Substitutions in an antibody against a bacterial DNA-binding protein

The target is a DNA-binding protein from Pseudomonadota, or possibly one domain of it. The site combines its extended N-terminal tail with a neighboring helical surface, and the binder is an antibody Fv. All structures and binding outcomes described here come from computation, not experiment.

Target sequence: MTSNSEALTPEQVKQNLRAQGKTLKQVALENNLEPSDVYKVMNGSRKGLYGKGHEIAVLLGLKAKPETVS

Starting design: VH: QVQLQQPGTDLVKPGASVKLSCKASGYDITFYFAHWVKQRPGQGLEWIGNIRIVISYVNQNEKFKNKATLTVDKSSSTAYMHLSSLTSEDSAVYYCAISSTTELYWGQGTTLTVSS VL: DIVMTQSQKFMSTSVGDRVSVTCKASQNVGNAAAWYQQKPGQSPKALIYSASTRFSGVPDRFTGSGSGTDFTLTISDVQSEDLTEYFCEQDKKYPYTFGGGTKLEIK

In silico complex, binder last:
Amino acid sequence: MTSNSEALTPEQVKQNLRAQGKTLKQVALENNLEPSDVYKVMNGSRKGLYGKGHEIAVLLGLKAKPETVS
Amino acid sequence: QVQLQQPGTDLVKPGASVKLSCKASGYDITFYFAHWVKQRPGQGLEWIGNIRIVISYVNQNEKFKNKATLTVDKSSSTAYMHLSSLTSEDSAVYYCAISSTTELYWGQGTTLTVSS
Amino acid sequence: DIVMTQSQKFMSTSVGDRVSVTCKASQNVGNAAAWYQQKPGQSPKALIYSASTRFSGVPDRFTGSGSGTDFTLTISDVQSEDLTEYFCEQDKKYPYTFGGGTKLEIK
Repeated sequence: MTSNSEALTPEQVKQNLRAQGKTLKQVALENNLEPSDVYKVMNGSRKGLYGKGHEIAVLLGLKAKPETVS
Repeated sequence: QVQLQQPGTDLVKPGASVKLSCKASGYDITFYFAHWVKQRPGQGLEWIGNIRIVISYVNQNEKFKNKATLTVDKSSSTAYMHLSSLTSEDSAVYYCAISSTTELYWGQGTTLTVSS
Repeated sequence: DIVMTQSQKFMSTSVGDRVSVTCKASQNVGNAAAWYQQKPGQSPKALIYSASTRFSGVPDRFTGSGSGTDFTLTISDVQSEDLTEYFCEQDKKYPYTFGGGTKLEIK
């Protein structure tokens, strides 16, 4: 039950949030993130490669969580 | 180290509903999946579904589509499974499990008994 | 659904032996296979993921091998506590599915 193919597309994320009646703004605020940063990651204006962009991508399920370091 | 707390037993009547809980202690489970697994007495394991906790994204076994509803309360680190229209076929041990790509933790299971 | 088949429901072995439990997938699952141990009255315990990688804290006498459709859990130097039930699982494709189980018994 640990398979790693669970990364979502932006469309899957949007559709899922819509089905729950949630907005990207709500998800951002619940996680102490600026909504504009979340929007940029979702639309591809900010790559999820490093730093805050990577953290947001992992949060949204667009990238797999990195291995935990002790 | 991660401890998953499930109620040990639950006794319910046919036609009722139940909401089973799985509470994680000592861990932020935001970036994990929560899975639910059914085991009837003397039988194997059956995967019910999972939820990607951070955005509450559900993947469910079609067999359980009209039986089980998976949710999570991120603020309390608690996963839930609601079982509806209970019959004797629903009498089983229900395990929760929390997973990442490299980690997997099992709850102790809840024994659900559906009897008249 | 992908069917996971453990062809032997029971296997006899002795403490100190080497034993292999087999599992066959109905279609190619790559390395997306896992192994679990379950003692009577207890929850499953995670042993192996990605066909051959041990979970943290799992003794090195447990070895997973195989890929595609044929998977093996090998227990070297069997201990008395190992005489219990083992399940394989595929986690390539939803729904995730488990094998029927193999119970190791004292010979």

Binder residues carry H: for the heavy chain or L: for the light chain, and unprefixed residues belong to the target. Numbering is sequential along each chain. Every candidate is made from the current lead, initially the starting design.

What happens with tryptophan in place of H:Arg52, asparagine in place of L:Glu89 and isoleucine in place of L:Asp91? The arginine rests against Gly61, both acidic residues hydrogen-bond to the Met1 backbone, and L:Asp91 also bonds to Thr2 and Ser3. Predicted affinity decreases, and no reliable pose emerges. Removing polar partners of the tail backbone is a plausible cause, though the substitutions cannot be separated.

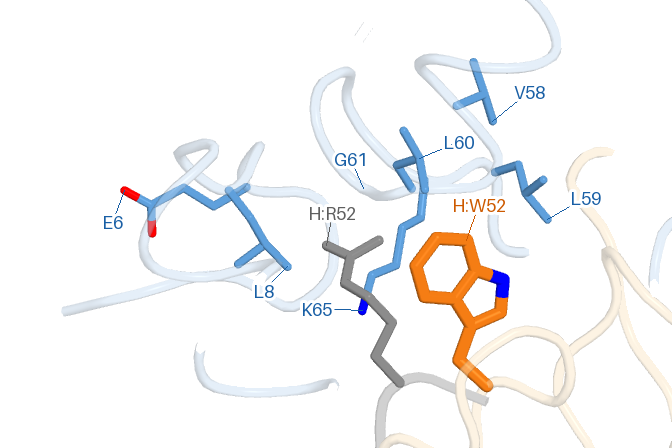
Tryptophan (orange) in place of H:Arg52 (gray), with target residues including Val58 and Gly61 in blue. Dashes in these pictures mark polar contacts in a single prediction; some don't hold up in repeat predictions, and the text doesn't count them.

How does a candidate fare with isoleucine in place of H:Arg52 and glutamate in place of H:Ser56? The arginine contacts Gly61, while the serine only grazes Asn16 and Gln20. It outperforms the starting design in silico and becomes the current lead. H:Ile52 keeps the Gly61 contact, and H:Glu56 forms a salt bridge with Lys22, although H:Lys74 loses its bridge to Glu30. The new charge pair may contribute, as may added packing around Asn31.

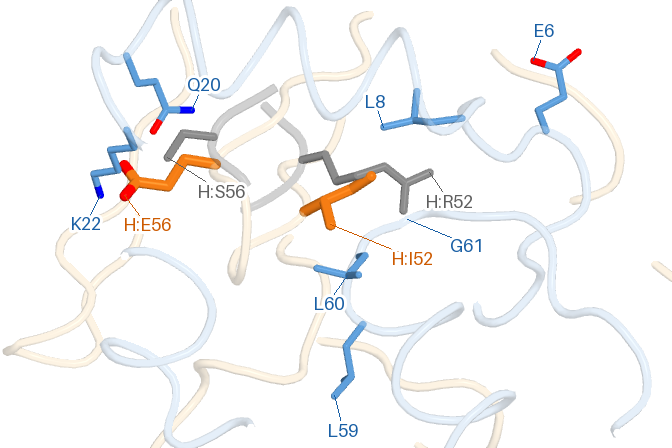
Isoleucine in place of H:Arg52 and glutamate in place of H:Ser56, with Gln20, Lys22 and Gly61.

What does aspartate in place of L:Tyr49 do? This framework tyrosine lightly brushes Thr2. The candidate underperforms in silico. L:Asp49 gains a hydrogen bond to Thr2, but contacts with Met1, Glu6 and Leu33 disappear elsewhere. The new bond may not repay those losses and the cost of drawing a charged group out of water.

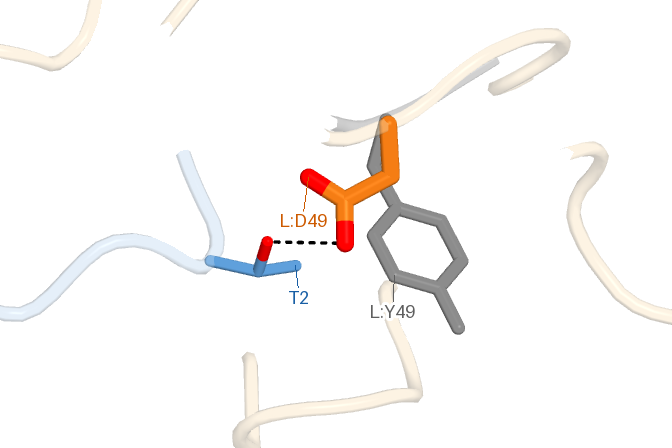
Aspartate in place of L:Tyr49, with Thr2.

What about lysine in place of H:Ile52 and threonine in place of L:Tyr49? The isoleucine lies against Gly61, and the tyrosine just reaches Thr2. Predicted affinity decreases relative to the current lead. The complex cannot be modelled with confidence, so contacts offer no explanation.

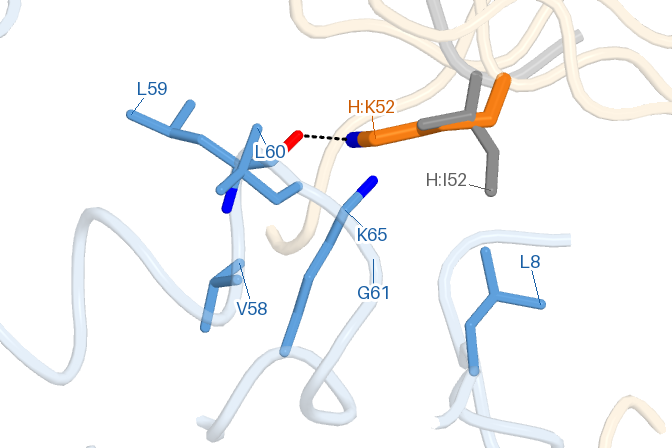
Lysine in place of H:Ile52, with Leu8, Gly61 and Lys65.

What follows from tryptophan in place of H:Phe31, asparagine in place of L:Tyr49 and threonine in place of L:Phe55? H:Phe31 nestles against Asn31, Leu33 and Leu59, while L:Phe55 and, faintly, L:Tyr49 touch Thr2. Predicted affinity decreases sharply, with no dependable pose. A larger ring might crowd the helical surface, or the tail might miss its aromatic support.

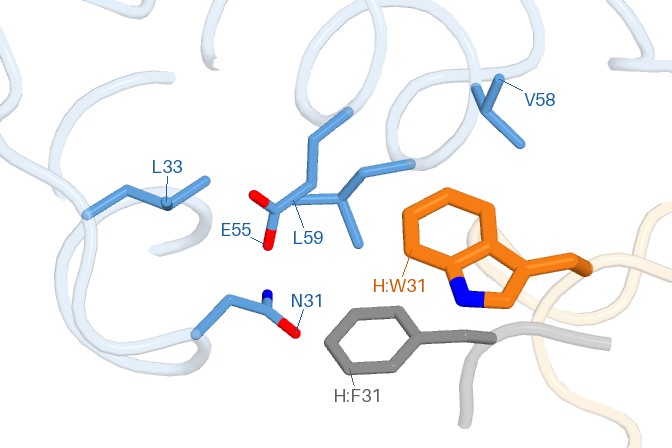
Tryptophan in place of H:Phe31, with Asn31, Leu33 and Leu59.

What is the effect of tyrosine in place of L:Ala32 and alanine in place of L:Tyr49? The old residues make only glancing contact, with Ser3 and Thr2 respectively. This pair outperforms the current lead in silico and is carried forward. L:Tyr32 lies along Ser3 and Ser5, while L:Ala49 stays marginal and L:Tyr96 loses a bond to the Ser3 backbone. The new ring probably covers tail surface that alanine cannot reach, though neither substitution is tested alone.

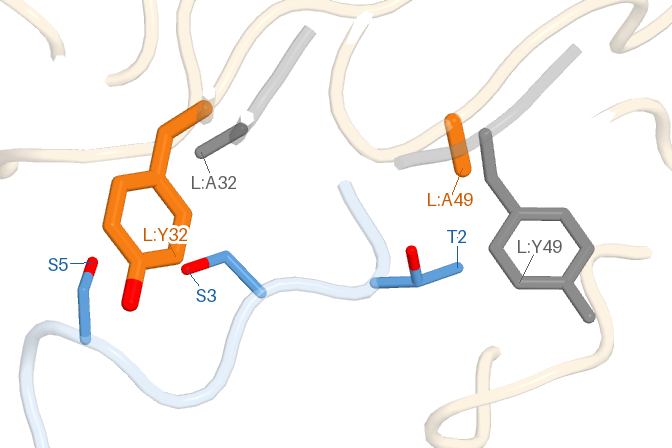
Tyrosine in place of L:Ala32 and alanine in place of L:Tyr49, with Thr2, Ser3 and Ser5.

How does the design respond to arginine in place of H:Tyr32? This CDR-H1 tyrosine has no consistent contact with the target. Predicted affinity increases, and the arginine stays. It hydrogen-bonds to the backbone of Thr2 and Ser3 and leans on Val58. Elsewhere, the H:Lys74 bridge to Glu30 returns, while H:Phe31 leaves Leu59 and H:Ser99 releases Met1. Arginine's length and hydrogen-bond donors appear to let one residue engage both tail and helix.

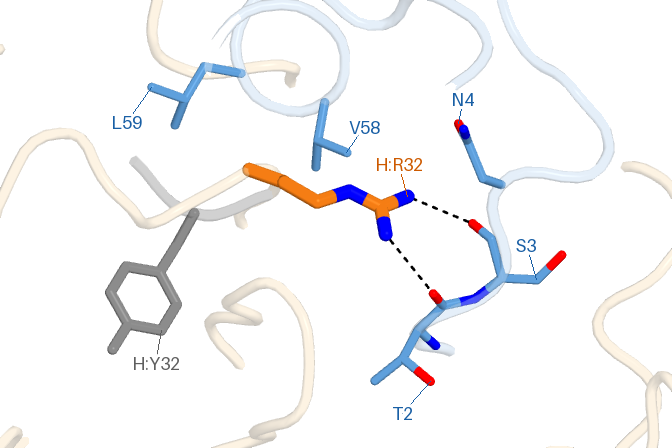
Arginine in place of H:Tyr32, with Thr2, Ser3 and Val58.

What comes of valine in place of H:Ile55 and tryptophan in place of L:Glu89? The isoleucine sits on a hydrophobic patch of Val13, Leu17 and Leu60, and the glutamate holds the Met1 backbone. The candidate underperforms in silico by a wide margin, and its placement is uncertain. Valine may be too short for the patch, and tryptophan may take up room that Met1 needs.

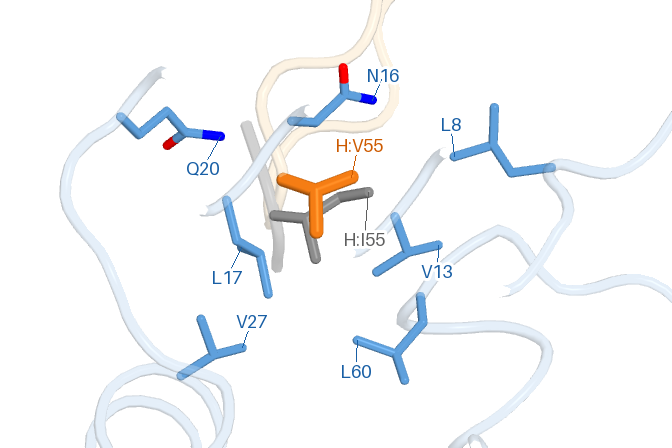
Valine in place of H:Ile55, with Val13, Leu17 and Leu60.

What happens with serine in place of H:Asp28 and arginine in place of L:Lys93? The aspartate has no lasting target partner, and the lysine skims Ser5 and Glu6. Predicted affinity increases, making this the current lead. Neither new residue touches more than its predecessor, so their own contacts do not explain the gain. The effect may be indirect, since H:Thr30 now meets Leu59 and H:Ser99 regains its bond to Met1.

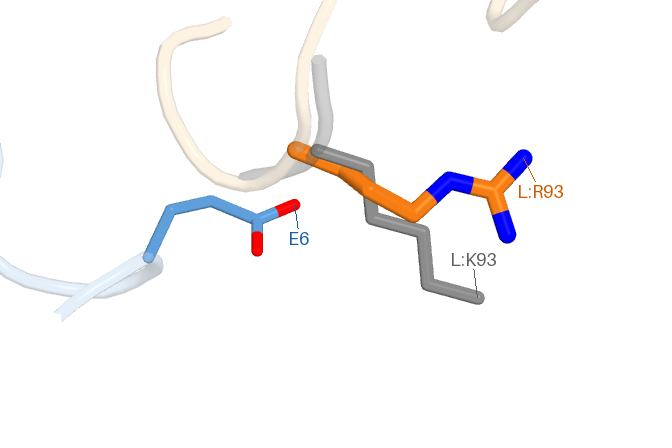
Arginine in place of L:Lys93, with Glu6.

What about arginine in place of H:Ile52, asparagine in place of H:Ser99 and asparagine in place of H:Thr102? The isoleucine touches Leu8 and Gly61, the serine bonds to the Met1 backbone, and the threonine has no regular contact. The candidate outperforms the current lead in silico, and all three are kept. The restored H:Arg52 hydrogen-bonds to Asn4 and the backbone of Glu6 and Val58. H:Asn99 rests on Thr2, and H:Asn102 stays unengaged. Glu55 also gains a salt bridge from H:Arg32 and a hydrogen bond from H:Thr101. This polar network across tail and helix probably helps, which suggests that removing arginine was not the source of the earlier gain.

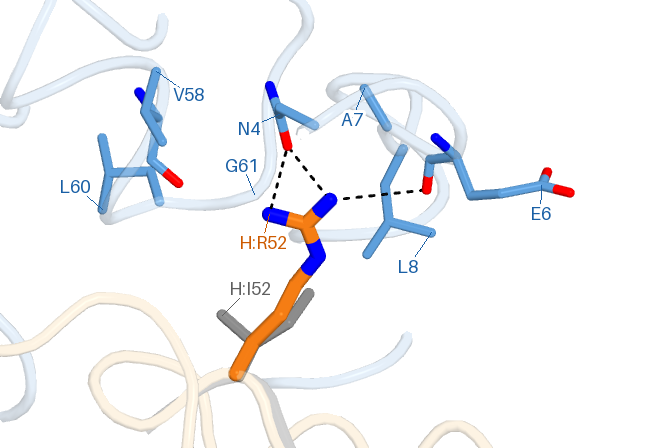
Arginine in place of H:Ile52, with Asn4, Glu6, Val58 and Gly61.

How do tryptophan in place of H:Val54 and glutamine in place of H:Leu104 affect the design? The valine fits against Asn31 and Leu59, and the leucine against Met1 and Thr2. A large decrease in predicted affinity follows, without a trustworthy pose. Excess bulk at the helices or added polarity beside the methionine could be responsible.

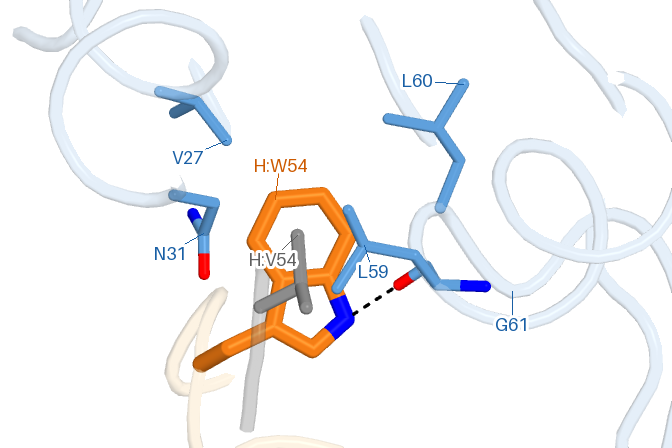
Tryptophan in place of H:Val54, with Val27, Asn31 and Leu59.

What results from glycine in place of H:Ser28, glutamate in place of H:Tyr57 and threonine in place of H:Asn99? The serine lacks a stable contact, the tyrosine covers Leu8 and Asn16, and the asparagine touches Thr2. In silico, this candidate greatly underperforms. The binder shifts, with H:Gly28 grazing Lys22 and H:Thr99 still on Thr2. H:Glu57 finds no steady partner, and H:Arg32 loses Glu55 and Val58. A carboxylate is probably a poor replacement for a ring beside leucine, though the other substitutions may share the blame.

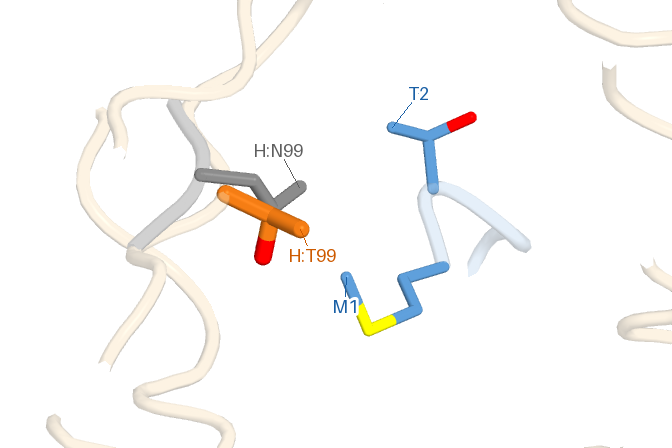
Threonine in place of H:Asn99, with Met1 and Thr2 and the earlier binder overlaid on this candidate's pose.

What do asparagine in place of H:Ile55 and serine in place of L:Arg93 bring? The isoleucine contacts Val13, Leu17 and Leu60, whereas the arginine only brushes Ser5 and Glu6. Predicted affinity decreases steeply, and the binding arrangement is unresolved. A polar amide on the hydrophobic patch seems the likelier cause, given how little the arginine touches.

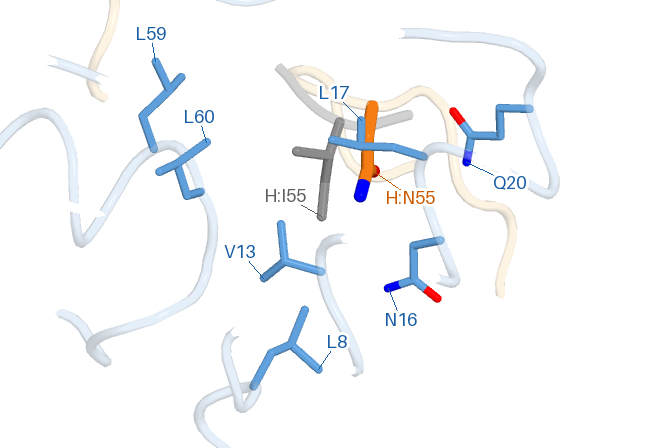
Asparagine in place of H:Ile55, with Val13, Leu17 and Leu60.

How does a candidate fare with serine in place of H:Arg52 and histidine in place of H:Glu56? The arginine bonds to Asn4, Glu6 and Val58, and the glutamate pairs with Lys22. It underperforms heavily in silico. H:Ser52 makes no persistent contact, H:His56 merely skims Asn16 and Gln20, and the H:Arg32 bridge to Glu55 disappears. The replacements probably lack the reach and charge that those polar links require.

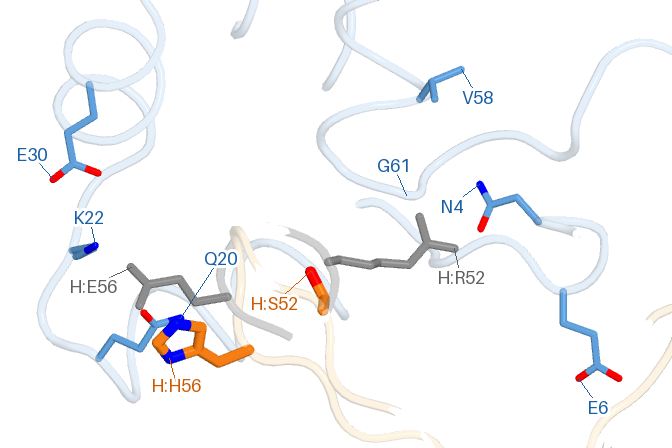
Serine in place of H:Arg52 and histidine in place of H:Glu56, with Asn4, Glu6, Lys22 and Val58.

What does serine in place of L:Asp91 do on its own? The aspartate hydrogen-bonds along the backbone of Met1, Thr2 and Ser3. Predicted affinity decreases. L:Ser91 keeps only faint contact with Ser3, Asn4 and Ser5, and H:Arg52 loses its bonds to Asn4 and Glu6. A carboxylate can accept bonds from successive backbone amides, so it likely positions the tail in a way a small hydroxyl cannot.

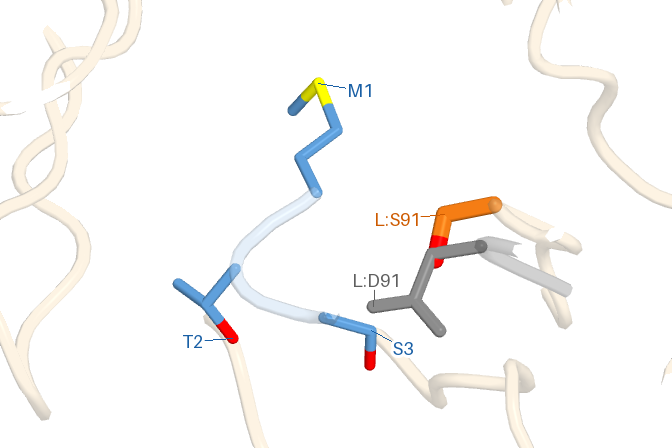
Serine in place of L:Asp91, with Met1, Thr2 and Ser3.

What about proline in place of L:Glu89, serine in place of L:Tyr94 and serine in place of L:Tyr96? In CDR-L3, the glutamate holds Met1, L:Tyr94 engages Glu6, and L:Tyr96 meets Met1 and Ser3. Predicted affinity decreases greatly, and the pose moves. L:Pro89 and L:Ser94 have no sustained contact, while L:Ser96 scarcely reaches Met1 and Thr2. Together, the substitutions probably strip away much of the tail's cradle.

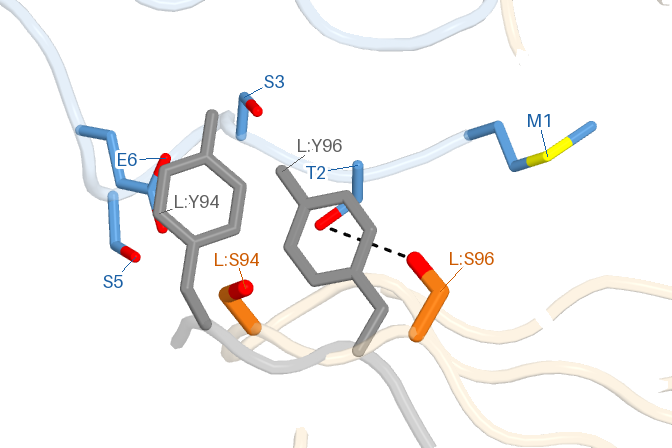
Serine in place of both L:Tyr94 and L:Tyr96, with Met1, Ser3 and Glu6.

What is the effect of tyrosine in place of H:Phe33, isoleucine in place of H:Val54 and leucine in place of L:Tyr94? The phenylalanine grazes Ser3 and Asn4, the valine contacts Asn31 and Leu59, and the tyrosine meets Glu6. The candidate underperforms the current lead in silico by a large margin. H:Tyr33 stays peripheral, while H:Ile54 and L:Leu94 keep their packing but lose their backbone hydrogen bonds to Asn31 and Glu6, respectively. H:Thr30 and H:Arg52 lose bonds to those same residues. Modest changes in shape may be enough to misalign the loops.

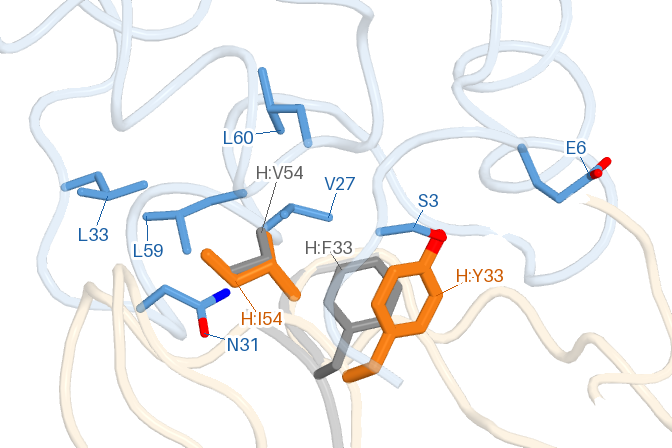
Isoleucine in place of H:Val54 and tyrosine in place of H:Phe33, with Ser3, Glu6, Asn31 and Leu59.

Which design comes out best overall? It is the candidate that restores H:Arg52, which far outperforms the starting design in silico and has a confidently predicted interface. It differs from the start by H:Ser28, H:Arg32, H:Glu56, H:Asn99, H:Asn102, L:Tyr32, L:Ala49 and L:Arg93.

Final design: VH: QVQLQQPGTDLVKPGASVKLSCKASGYSITFRFAHWVKQRPGQGLEWIGNIRIVIEYVNQNEKFKNKATLTVDKSSSTAYMHLSSLTSEDSAVYYCAINSTNELYWGQGTTLTVSS VL: DIVMTQSQKFMSTSVGDRVSVTCKASQNVGNYAAWYQQKPGQSPKALIASASTRFSGVPDRFTGSGSGTDFTLTISDVQSEDLTEYFCEQDKRYPYTFGGGTKLEIK

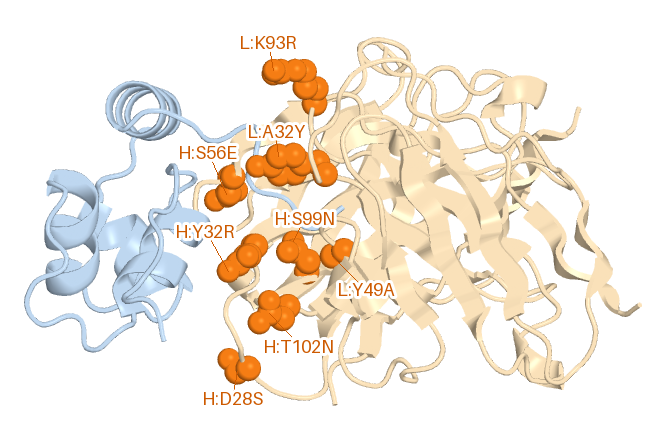
The whole final complex, with the target pale blue, the binder pale orange and side chains that differ from the start as orange spheres.

What does this target want from a binder? At the tail, the predictions favor a largely hydrophobic pocket for Met1, lined by H:Val37, H:Trp47, H:Leu104, H:Trp106, L:Tyr96 and L:Phe98. They also favor hydrogen-bond partners for the tail backbone at H:His35, L:Tyr36, L:Glu89 and L:Asp91, with aromatic support from L:Tyr32, L:Phe55 and L:Tyr94.

On the helical surface, they favor compact H:Val54, hydrophobic H:Ile55, aromatic H:Tyr57 and acidic H:Glu56 facing nearby Lys22. Long, positive side chains complete the interface, with H:Arg32 pairing with Glu55 and H:Arg52 linking tail to helix. Of these, only H:Arg32 and L:Asp91 are supported by single substitutions, and the rest are inferred from combinations or modelled contacts.

The predictions argue against aspartate at L:49 and serine at L:91. More tentatively, they disfavor extra bulk at H:31 or H:54, a smaller or polar residue at H:55, and anything that crowds the Met1 pocket or removes its lining.